Researcher: An arginine projects from a helix of our target, a DUF4376 domain-containing protein, with a methionine and a leucine flanking it on the same face.

The target sequence is: MKYWKQGFYDEPIEGSVEIEDDYYNDLLEGQSEGKEIYEGDNGVPILVEHEYSIDEIKEMKVNRILLYDKSKAVNSFTLSGKEMWLDKDTRVGLKNSISIEQDMGRTETVLWFDGVKYTIPILNALAMLNSLELYALDCYNVTQLHLAAIKKMYIVSQIEEYDYTVGYPEKLLFE

The starting minibinder, 78 residues long, is: GRRDFDQDKLEEMAQQYIDDPDDLLSQFDDKYRDDAEVFFSELAFPLKHGHGIAGYLRRLQNDFSDEDLEEINKVIER

A model of the two together, with the target as the first chain:
Amino acid sequence: MKYWKQGFYDEPIEGSVEIEDDYYNDLLEGQSEGKEIYEGDNGVPILVEHEYSIDEIKEMKVNRILLYDKSKAVNSFTLSGKEMWLDKDTRVGLKNSISIEQDMGRTETVLWFDGVKYTIPILNALAMLNSLELYALDCYNVTQLHLAAIKKMYIVSQIEEYDYTVGYPEKLLFE
Amino acid sequence: GRRDFDQDKLEEMAQQYIDDPDDLLSQFDDKYRDDAEVFFSELAFPLKHGHGIAGYLRRLQNDFSDEDLEEINKVIER
């Protein structure tokens, strides 16, 4: 015998419902198949198929779009044959610092990627950073179009089959 | 192999993702980290809504390569 009150017990507790061992095993089998155990009207646990609402399905798709937007599939570039990534704060900070170096009459700057030091002409570094910002702006606009498309959908299969990987600009290659 | 996941451990890891995503994701090599983030953020979804993961896990596995699922399972079994 098992006893149900917001969970299963081997001993009766106040307000629990007695469950036959065969019925308990049926509940566990259904749970292993992806069904959920809910309390029925008479306090007896029952198996229920969980169905996600269209809003929940949209939320899941939006999450995938946002994660794709920040992933290396979108936010990487190639420098001298190596795939690299710079977050926005780093790009903004580097542009500011390198612009100051230029104003002070320097012609080269130092960048660090994955512990490796790169010495680059300032004009090349600033051109690269400007190109990365325009690329990021284009990616942002594509992501917003995908998000807006999902918001307007009312058919689950359209939401699930939506390909949010299309429309992004070609990744930038430097040198 | 996709039905071989220890679901109790997966729930614990999905809860860890809810609590501290970076800590969980640091357990994965950089190559797999983006895919692991998608996997656990989606497993966290039923948990955040008060549901078990079993039904969602079955659907989710269809979206990942066997290589990704093997790597996730390796980390779970630690």
């Amino acid at each position: 015998m098992k006893y149900w009150k917001q969970g299963f017990y081997d001993e009766p507790i106040e307000g629990s419902v007695e469950i036959e061992d065969d019925y308990y095993n049926d509940l566990l089998e259904g749970q292993s198949e992806g069904k959920e155990i809910y309390e029925g009207d008479n306090g007896v646990p029952i198996l229920v198929e969980h169905e996600y609402s269209i809003d929940e399905i949209k939320e899941m798709k939006v999450n995938r779009i946002l994660l794709y937007d920040k992933s290396k599939a979108v936010n990487s570039f190639t420098l001298s044959g190596k795939e690299m990534w710079l977050d926005k704060d780093t790009r903004v900070g580097l542009k500011n610092s390198i612009s100051i170096e230029q104003d002070m009459g320097r012609t080269e700057t130092v960048l660090w990627f994955d512990g490796v030091k790169y010495t680059i002409p300032i004009l090349n570094a600033l051109a690269m950073l400007n190109s990365l910002e325009l690329y990021a702006l284009d990616c942002y606009n594509v992501t917003q179009l995908h998000l807006a498309a999902i918001k307007k959908m009312y058919i689950v299969s359209q939401i699930e089959e939506y390909d949010y990987t299309v429309g992004y600009p070609e990744k930038l290659l430097f040198e | 192999g996709r039905r071989d996941f220890d679901q109790d451990k997966l729930e614990e890891m999905a809860q860890q993702y809810i609590d501290d995503p970076d800590d969980l994701l640091s357990q994965f090599d950089d190559k797999y980290r983006d895919d692991a983030e998608v996997f656990f953020s989606e497993l966290a979804f039923p948990l955040k809504h008060g549901h078990g993961i079993a039904g969602y896990l079955r659907r989710l596995q269809n979206d990942f390569s066997d290589e990704d699922l093997e790597e996730i399972n390796k980390v779970i079994e630690r």

How do they meet?

Modeller: That arginine is target R64, between M60 and L67. Binder helix 3 lies along this face, with further contacts from helix 4 and the preceding loop. Every structure here is modelled, and each verdict on binding is a prediction drawn from that model, not a measurement. Each round mutates the best design so far, called the template.

Researcher: What happens with F45L in binder helix 3 together with A54G in helix 4?

Modeller: The pair is predicted to impair binding, so the template stays. Binder F45 rests against target Y52, E56, E59 and M60, while A54 only grazes target Q31 and G34. The mutant cannot be placed reliably. Leucine offers less surface and glycine can loosen a helix, so either could be responsible.

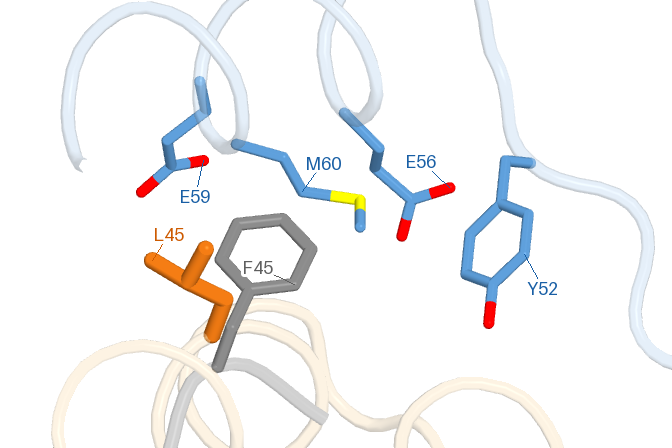
Binder mutation F45L, with the old side chain in gray, the new one in orange, and target Y52, E56, E59 and M60 in blue. The close-ups each come from a single predicted structure, whose polar contacts are dashed; the text goes by what most predictions agree on, which may be fewer bonds.

Researcher: And E42D, in helix 3?

Modeller: Computed binding goes up, and D42 enters the template. Glutamate both lies against target R64 and forms a salt bridge with it; aspartate keeps the bridge. The shorter acid may hold the same charge pair with less flexibility to lose.

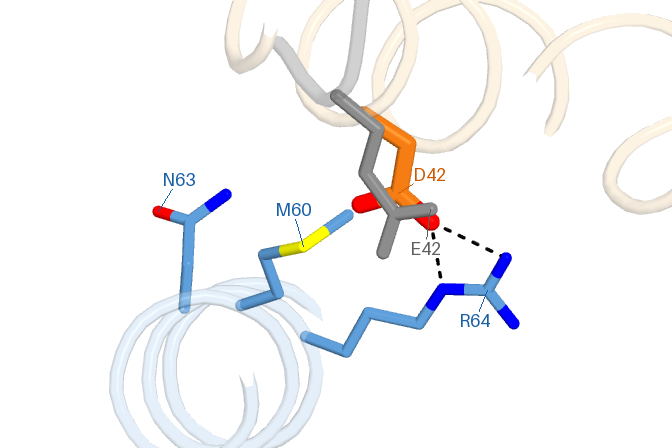
Binder E42D beside target M60, N63 and R64.

Researcher: How does E37Y fare, on the same helix?

Modeller: It is expected to be a much weaker binder and is dropped. Binder E37 leans on target L67 and pairs with the charge of K70. With tyrosine there is no dependable placement, so lost charge and added bulk are plausible causes that the contacts cannot confirm.

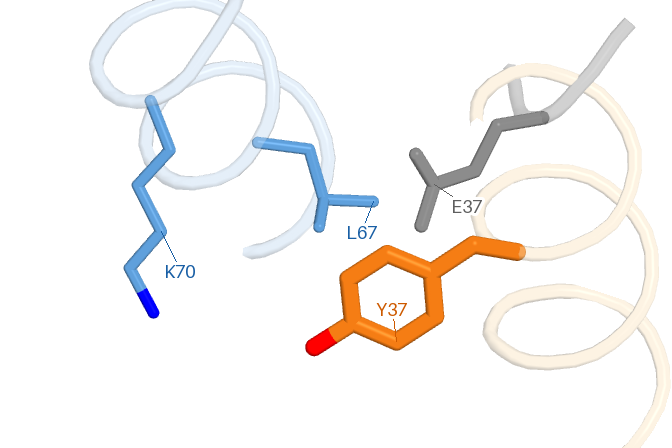
Binder E37Y with target L67 and K70.

Researcher: What about D42W?

Modeller: It comes out far behind in the prediction, and D42 stays. Tryptophan cannot replace the salt bridge to target R64, and the model finds no convincing way to seat the binder. A large neutral ring probably suits this charged spot poorly.

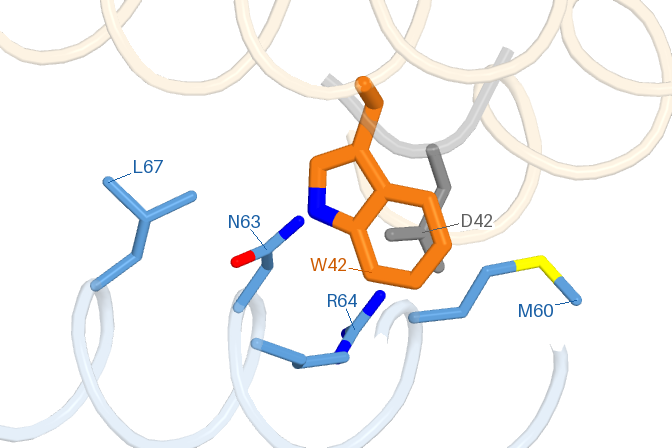
Binder D42W among target M60, N63, R64 and L67.

Researcher: What does D30N do, earlier in helix 3?

Modeller: Computed binding is about level, so the template keeps D30. Asparagine gives up the salt bridge to target K72 but retains the backbone hydrogen bond to it. That suggests this particular charge pair contributes little.

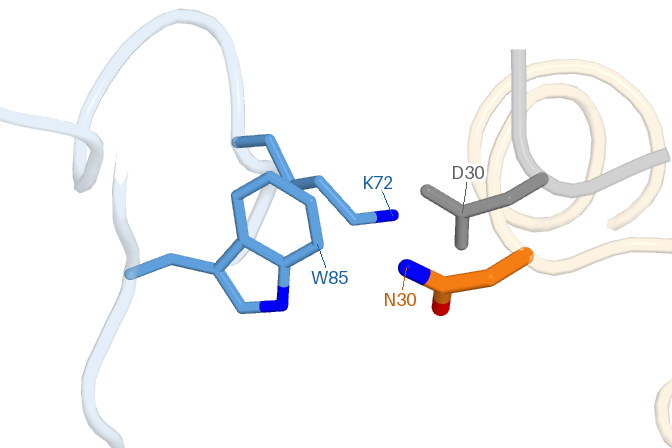
Binder D30N near target K72 and W85.

Researcher: And A54V, in helix 4?

Modeller: The prediction hardly moves, and alanine stays. Where binder A54 skims target Q31 and G34, valine settles against G34. The closer touch brings no evident benefit.

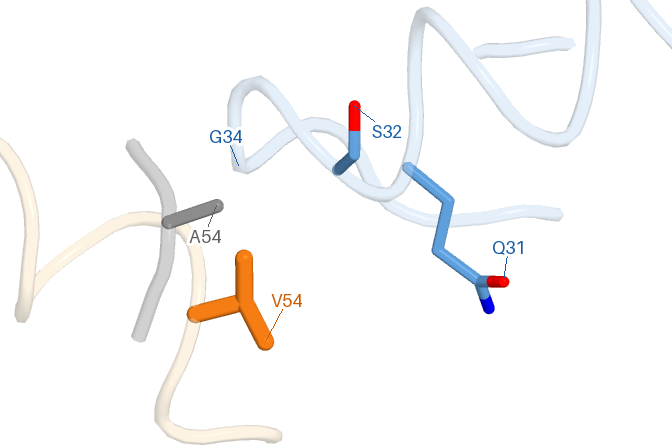
Binder A54V alongside target Q31, S32 and G34.

Researcher: How about Y56Q, also in helix 4?

Modeller: It is predicted to improve binding, so Q56 joins D42 in the template. The tyrosine was resting on target M60, whereas glutamine only brushes Y52 and M60. Binder S41 also loses its hydrogen bond to target N63. These thinner contacts do not explain the gain.

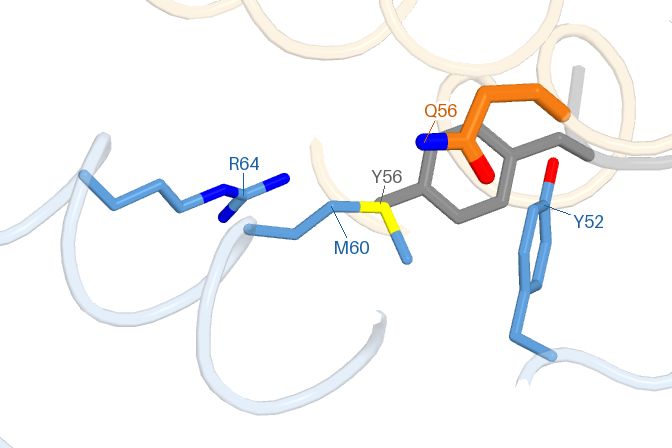
Binder Y56Q with target Y52, M60 and R64.

Researcher: What follows from D63E, farther along that helix?

Modeller: Predicted binding is essentially unchanged, and D63 remains. Either acid forms a salt bridge with target R64, so this position seems to tolerate the extra length.

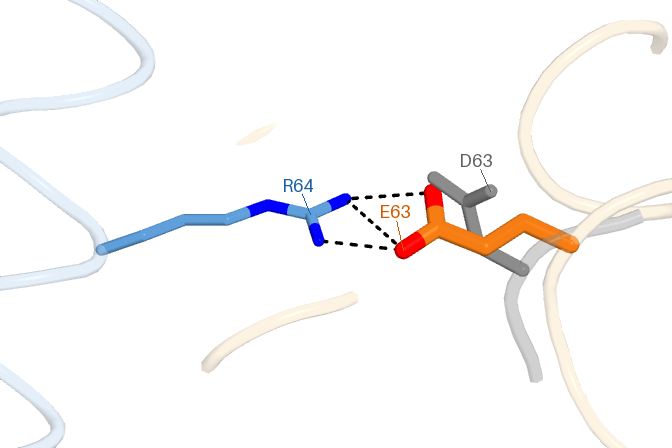
Binder D63E next to target R64.

Researcher: And R59V, a turn back?

Modeller: Computed binding goes down, so R59 is retained. It paired with target E160 in the starting design, but in this template it merely grazes Y52. Valine makes no lasting contact. So faint a contact hardly explains the drop; lost charge or valine's poorer fit to a helix might.

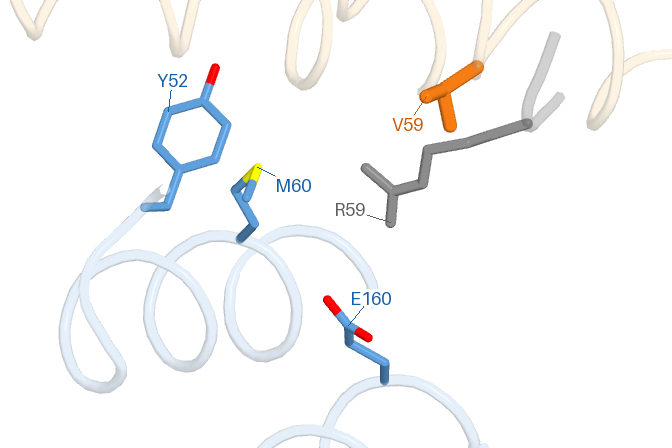
Binder R59V with target Y52, M60 and E160.

Researcher: What does the model make of D63A?

Modeller: It is predicted to diminish binding sharply and is set aside. Alanine loses the salt bridge to target R64 and finds no other partner, while binder D30 loses its backbone hydrogen bond to target K72. Since glutamate is tolerated here, the negative charge is probably what matters.

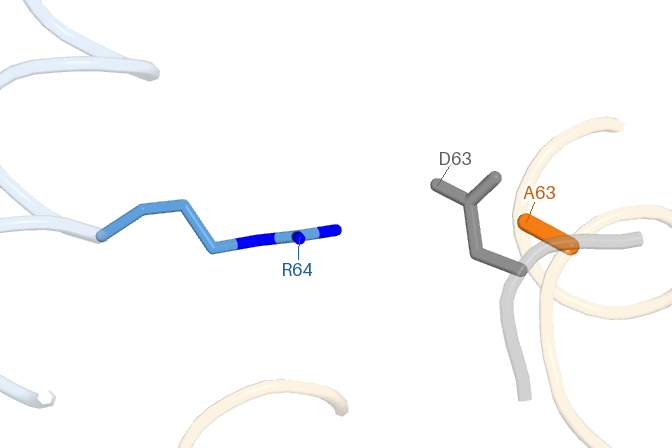
Binder D63A beside target R64.

Researcher: Suppose F45I and P46L go into helix 3 together?

Modeller: They come out roughly even in the prediction, and neither is adopted. Isoleucine keeps target E59 and M60 and adds N63, but leaves Y52 and E56. Leucine covers target Y52 and M60, where proline only brushed Y52.

Elsewhere, binder H49 gains contact with target E56 and a hydrogen bond to E59, and binder D42 shifts its packing from R64 to M60. Binder D30 loses its backbone bond to K72, and binder H51 leaves target H50. Gains and losses may cancel.

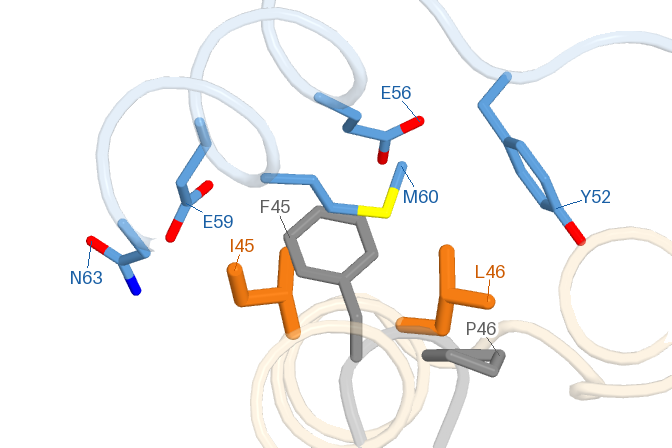
Binder F45I and P46L with target Y52, E56, E59, M60 and N63.

Researcher: And P46V alone?

Modeller: Computed binding holds about steady, so proline stays. Valine sits more fully against target Y52, and binder H51 gains contact with that ring and a hydrogen bond to target E56. However, binder F45 comes off Y52 and D42 stops packing against R64, so the contacts seem merely redistributed.

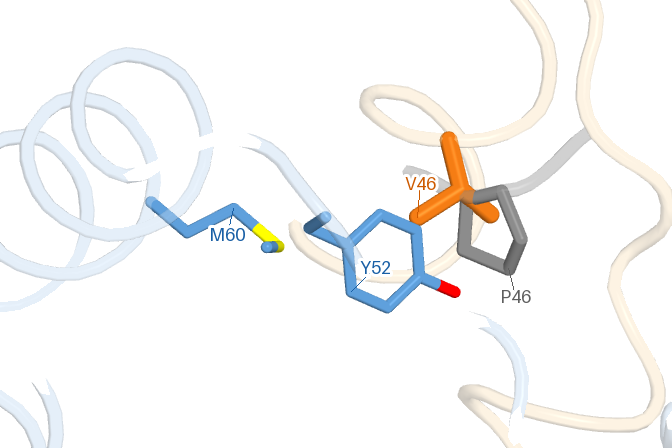
Binder P46V near target Y52 and M60.

Researcher: What about S41F, within helix 3?

Modeller: That design is expected to be a far weaker binder, and serine is kept. Binder S41 lightly touches target N63 and L67, while the mutant has no trustworthy bound arrangement. There may simply be no room for a ring between the helices.

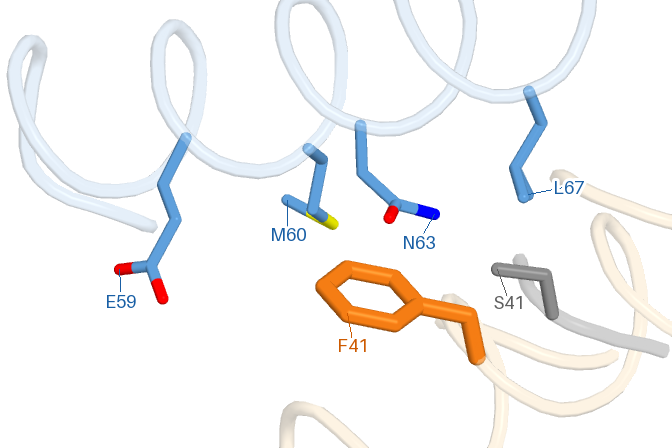
Binder S41F facing target E59, M60, N63 and L67.

Researcher: How do V38T and D42E do together on that helix?

Modeller: They come out behind in the prediction, leaving the template as it is. Binder V38 touches target R64 and L67, but the more polar threonine keeps only R64. E42 preserves the packing and salt bridge that D42 makes with R64, and binder S41 regains its hydrogen bond to N63. Losing L67 may hurt, but glutamate already trailed aspartate at 42, so threonine cannot be singled out.

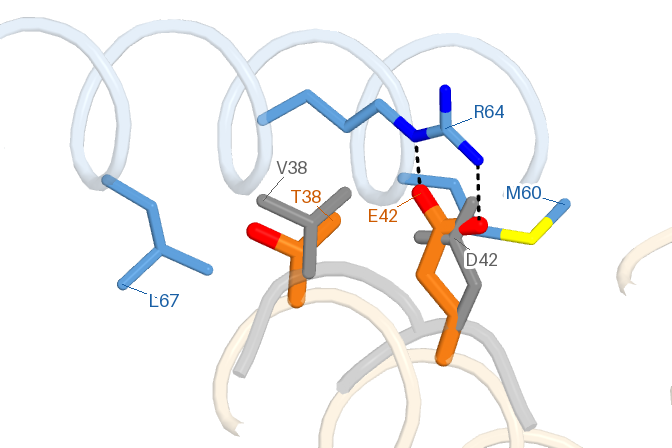
Binder V38T and D42E with target M60, R64 and L67.

Researcher: And V38W with P46M?

Modeller: Computed binding goes down steeply, and both are discarded. Tryptophan keeps target R64 but loses L67, while methionine lies against Y52 and M60. The surrounding shifts at binder D42, F45 and H51 match those seen with the neutral P46V. That casts suspicion on the bulky tryptophan, although this round does not isolate it.

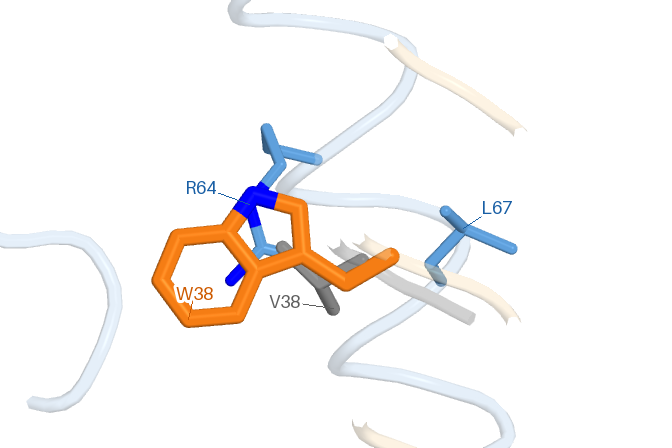
Binder V38W beside target R64 and L67.

Researcher: What happens with E37I?

Modeller: It is predicted to impair binding, so E37 stays. Isoleucine preserves contact with target L67 but cannot pair with K70, and binder D30 loses its salt bridge to K72 as well. With tyrosine also unfavorable, position 37 appears to need its charge as well as its packing.

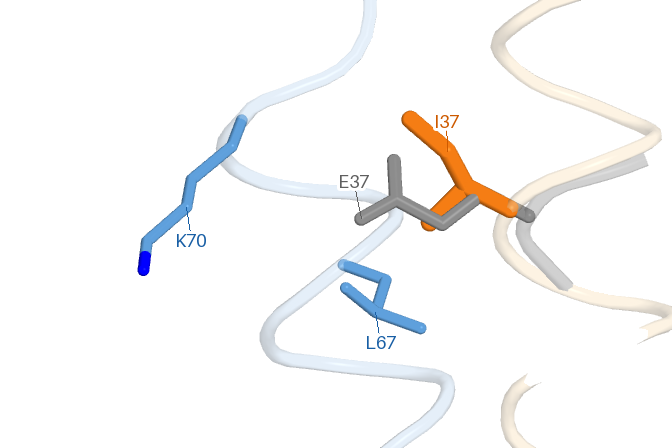
Binder E37I with target L67 and K70.

Researcher: And D34E, a turn earlier?

Modeller: The prediction is much the same, and D34 is kept. Both acids rest on target S71 and hydrogen-bond to the backbone of K72. Glutamate adds packing against K72, perhaps offset by binder D30 losing its backbone bond to that residue.

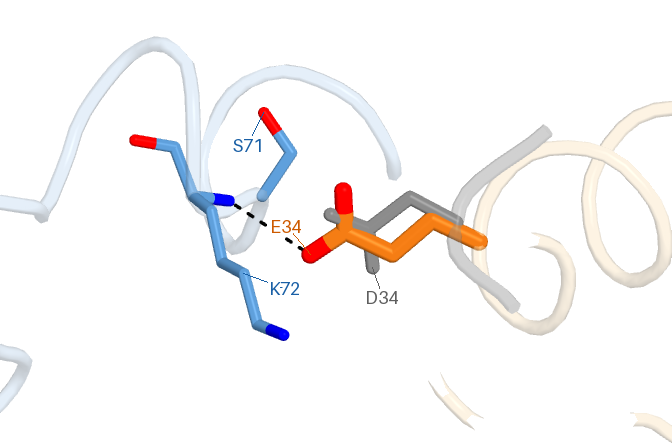
Binder D34E next to target S71 and K72.

Researcher: What about R2Y, near the binder's N-terminus, with H51Y in the loop before helix 4?

Modeller: Together they are predicted to boost binding, and both enter the template. Binder H51 was touching target H50; tyrosine keeps that contact, lies against Y52 and hydrogen-bonds to E56. A ring tipped with a hydroxyl suits such aromatic and acidic neighbors. Position 2 has no persistent target contact in either form, so H51Y is the likelier contributor, though neither mutation is tested alone.

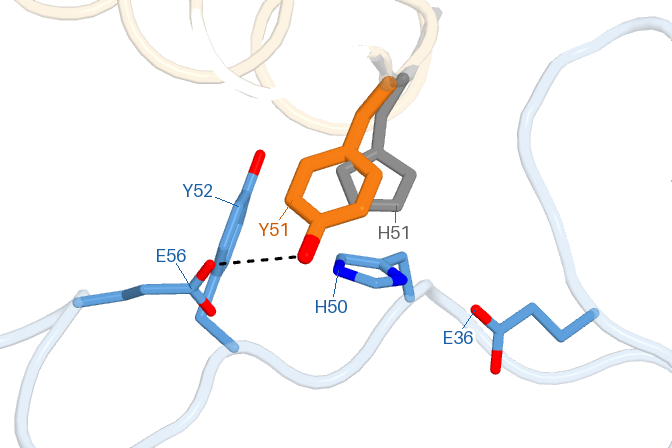
Binder H51Y among target E36, H50, Y52 and E56.

Researcher: Which design is best overall?

Modeller: The one carrying R2Y, E42D, H51Y and Y56Q. It is expected to be a much stronger binder than the start, and its interface is modelled with confidence.

Its sequence is: GYRDFDQDKLEEMAQQYIDDPDDLLSQFDDKYRDDAEVFFSDLAFPLKHGYGIAGQLRRLQNDFSDEDLEEINKVIER

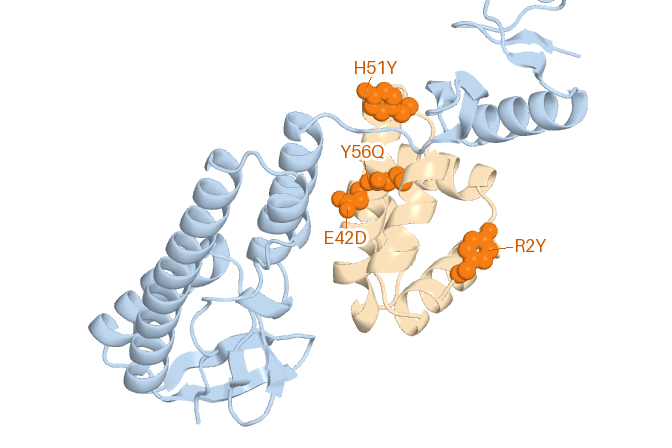
The whole final complex, with the target in pale blue, the binder in pale orange and side chains that differ from the start as orange spheres.

Researcher: So what does this target want from a binder?

Modeller: The predictions favor acids around target R64: preferably aspartate at binder position 42, and either aspartate or glutamate at 63. They also favor glutamate at 37, reaching target K70 while resting on L67. Near target K72 the demands seem looser, since binder 34 accepts either acid and 30 can do without its charge.

For packing, they favor a compact valine at binder 38 against target R64 and L67, a small residue at 41, and a hydrophobic side chain at 45 over target M60. Phenylalanine serves there, as does isoleucine when paired with leucine at 46. Tyrosine at binder 51 appears to suit target H50, Y52 and E56. Glutamine at 56 and arginine at 59 are preferred to the alternatives tried, for reasons the contacts leave open.

The changes to avoid, by these predictions, are removing the acids at binder 37, 42 or 63, and putting large rings at 37, 41, 42 and probably 38, where helix 3 runs close to the target.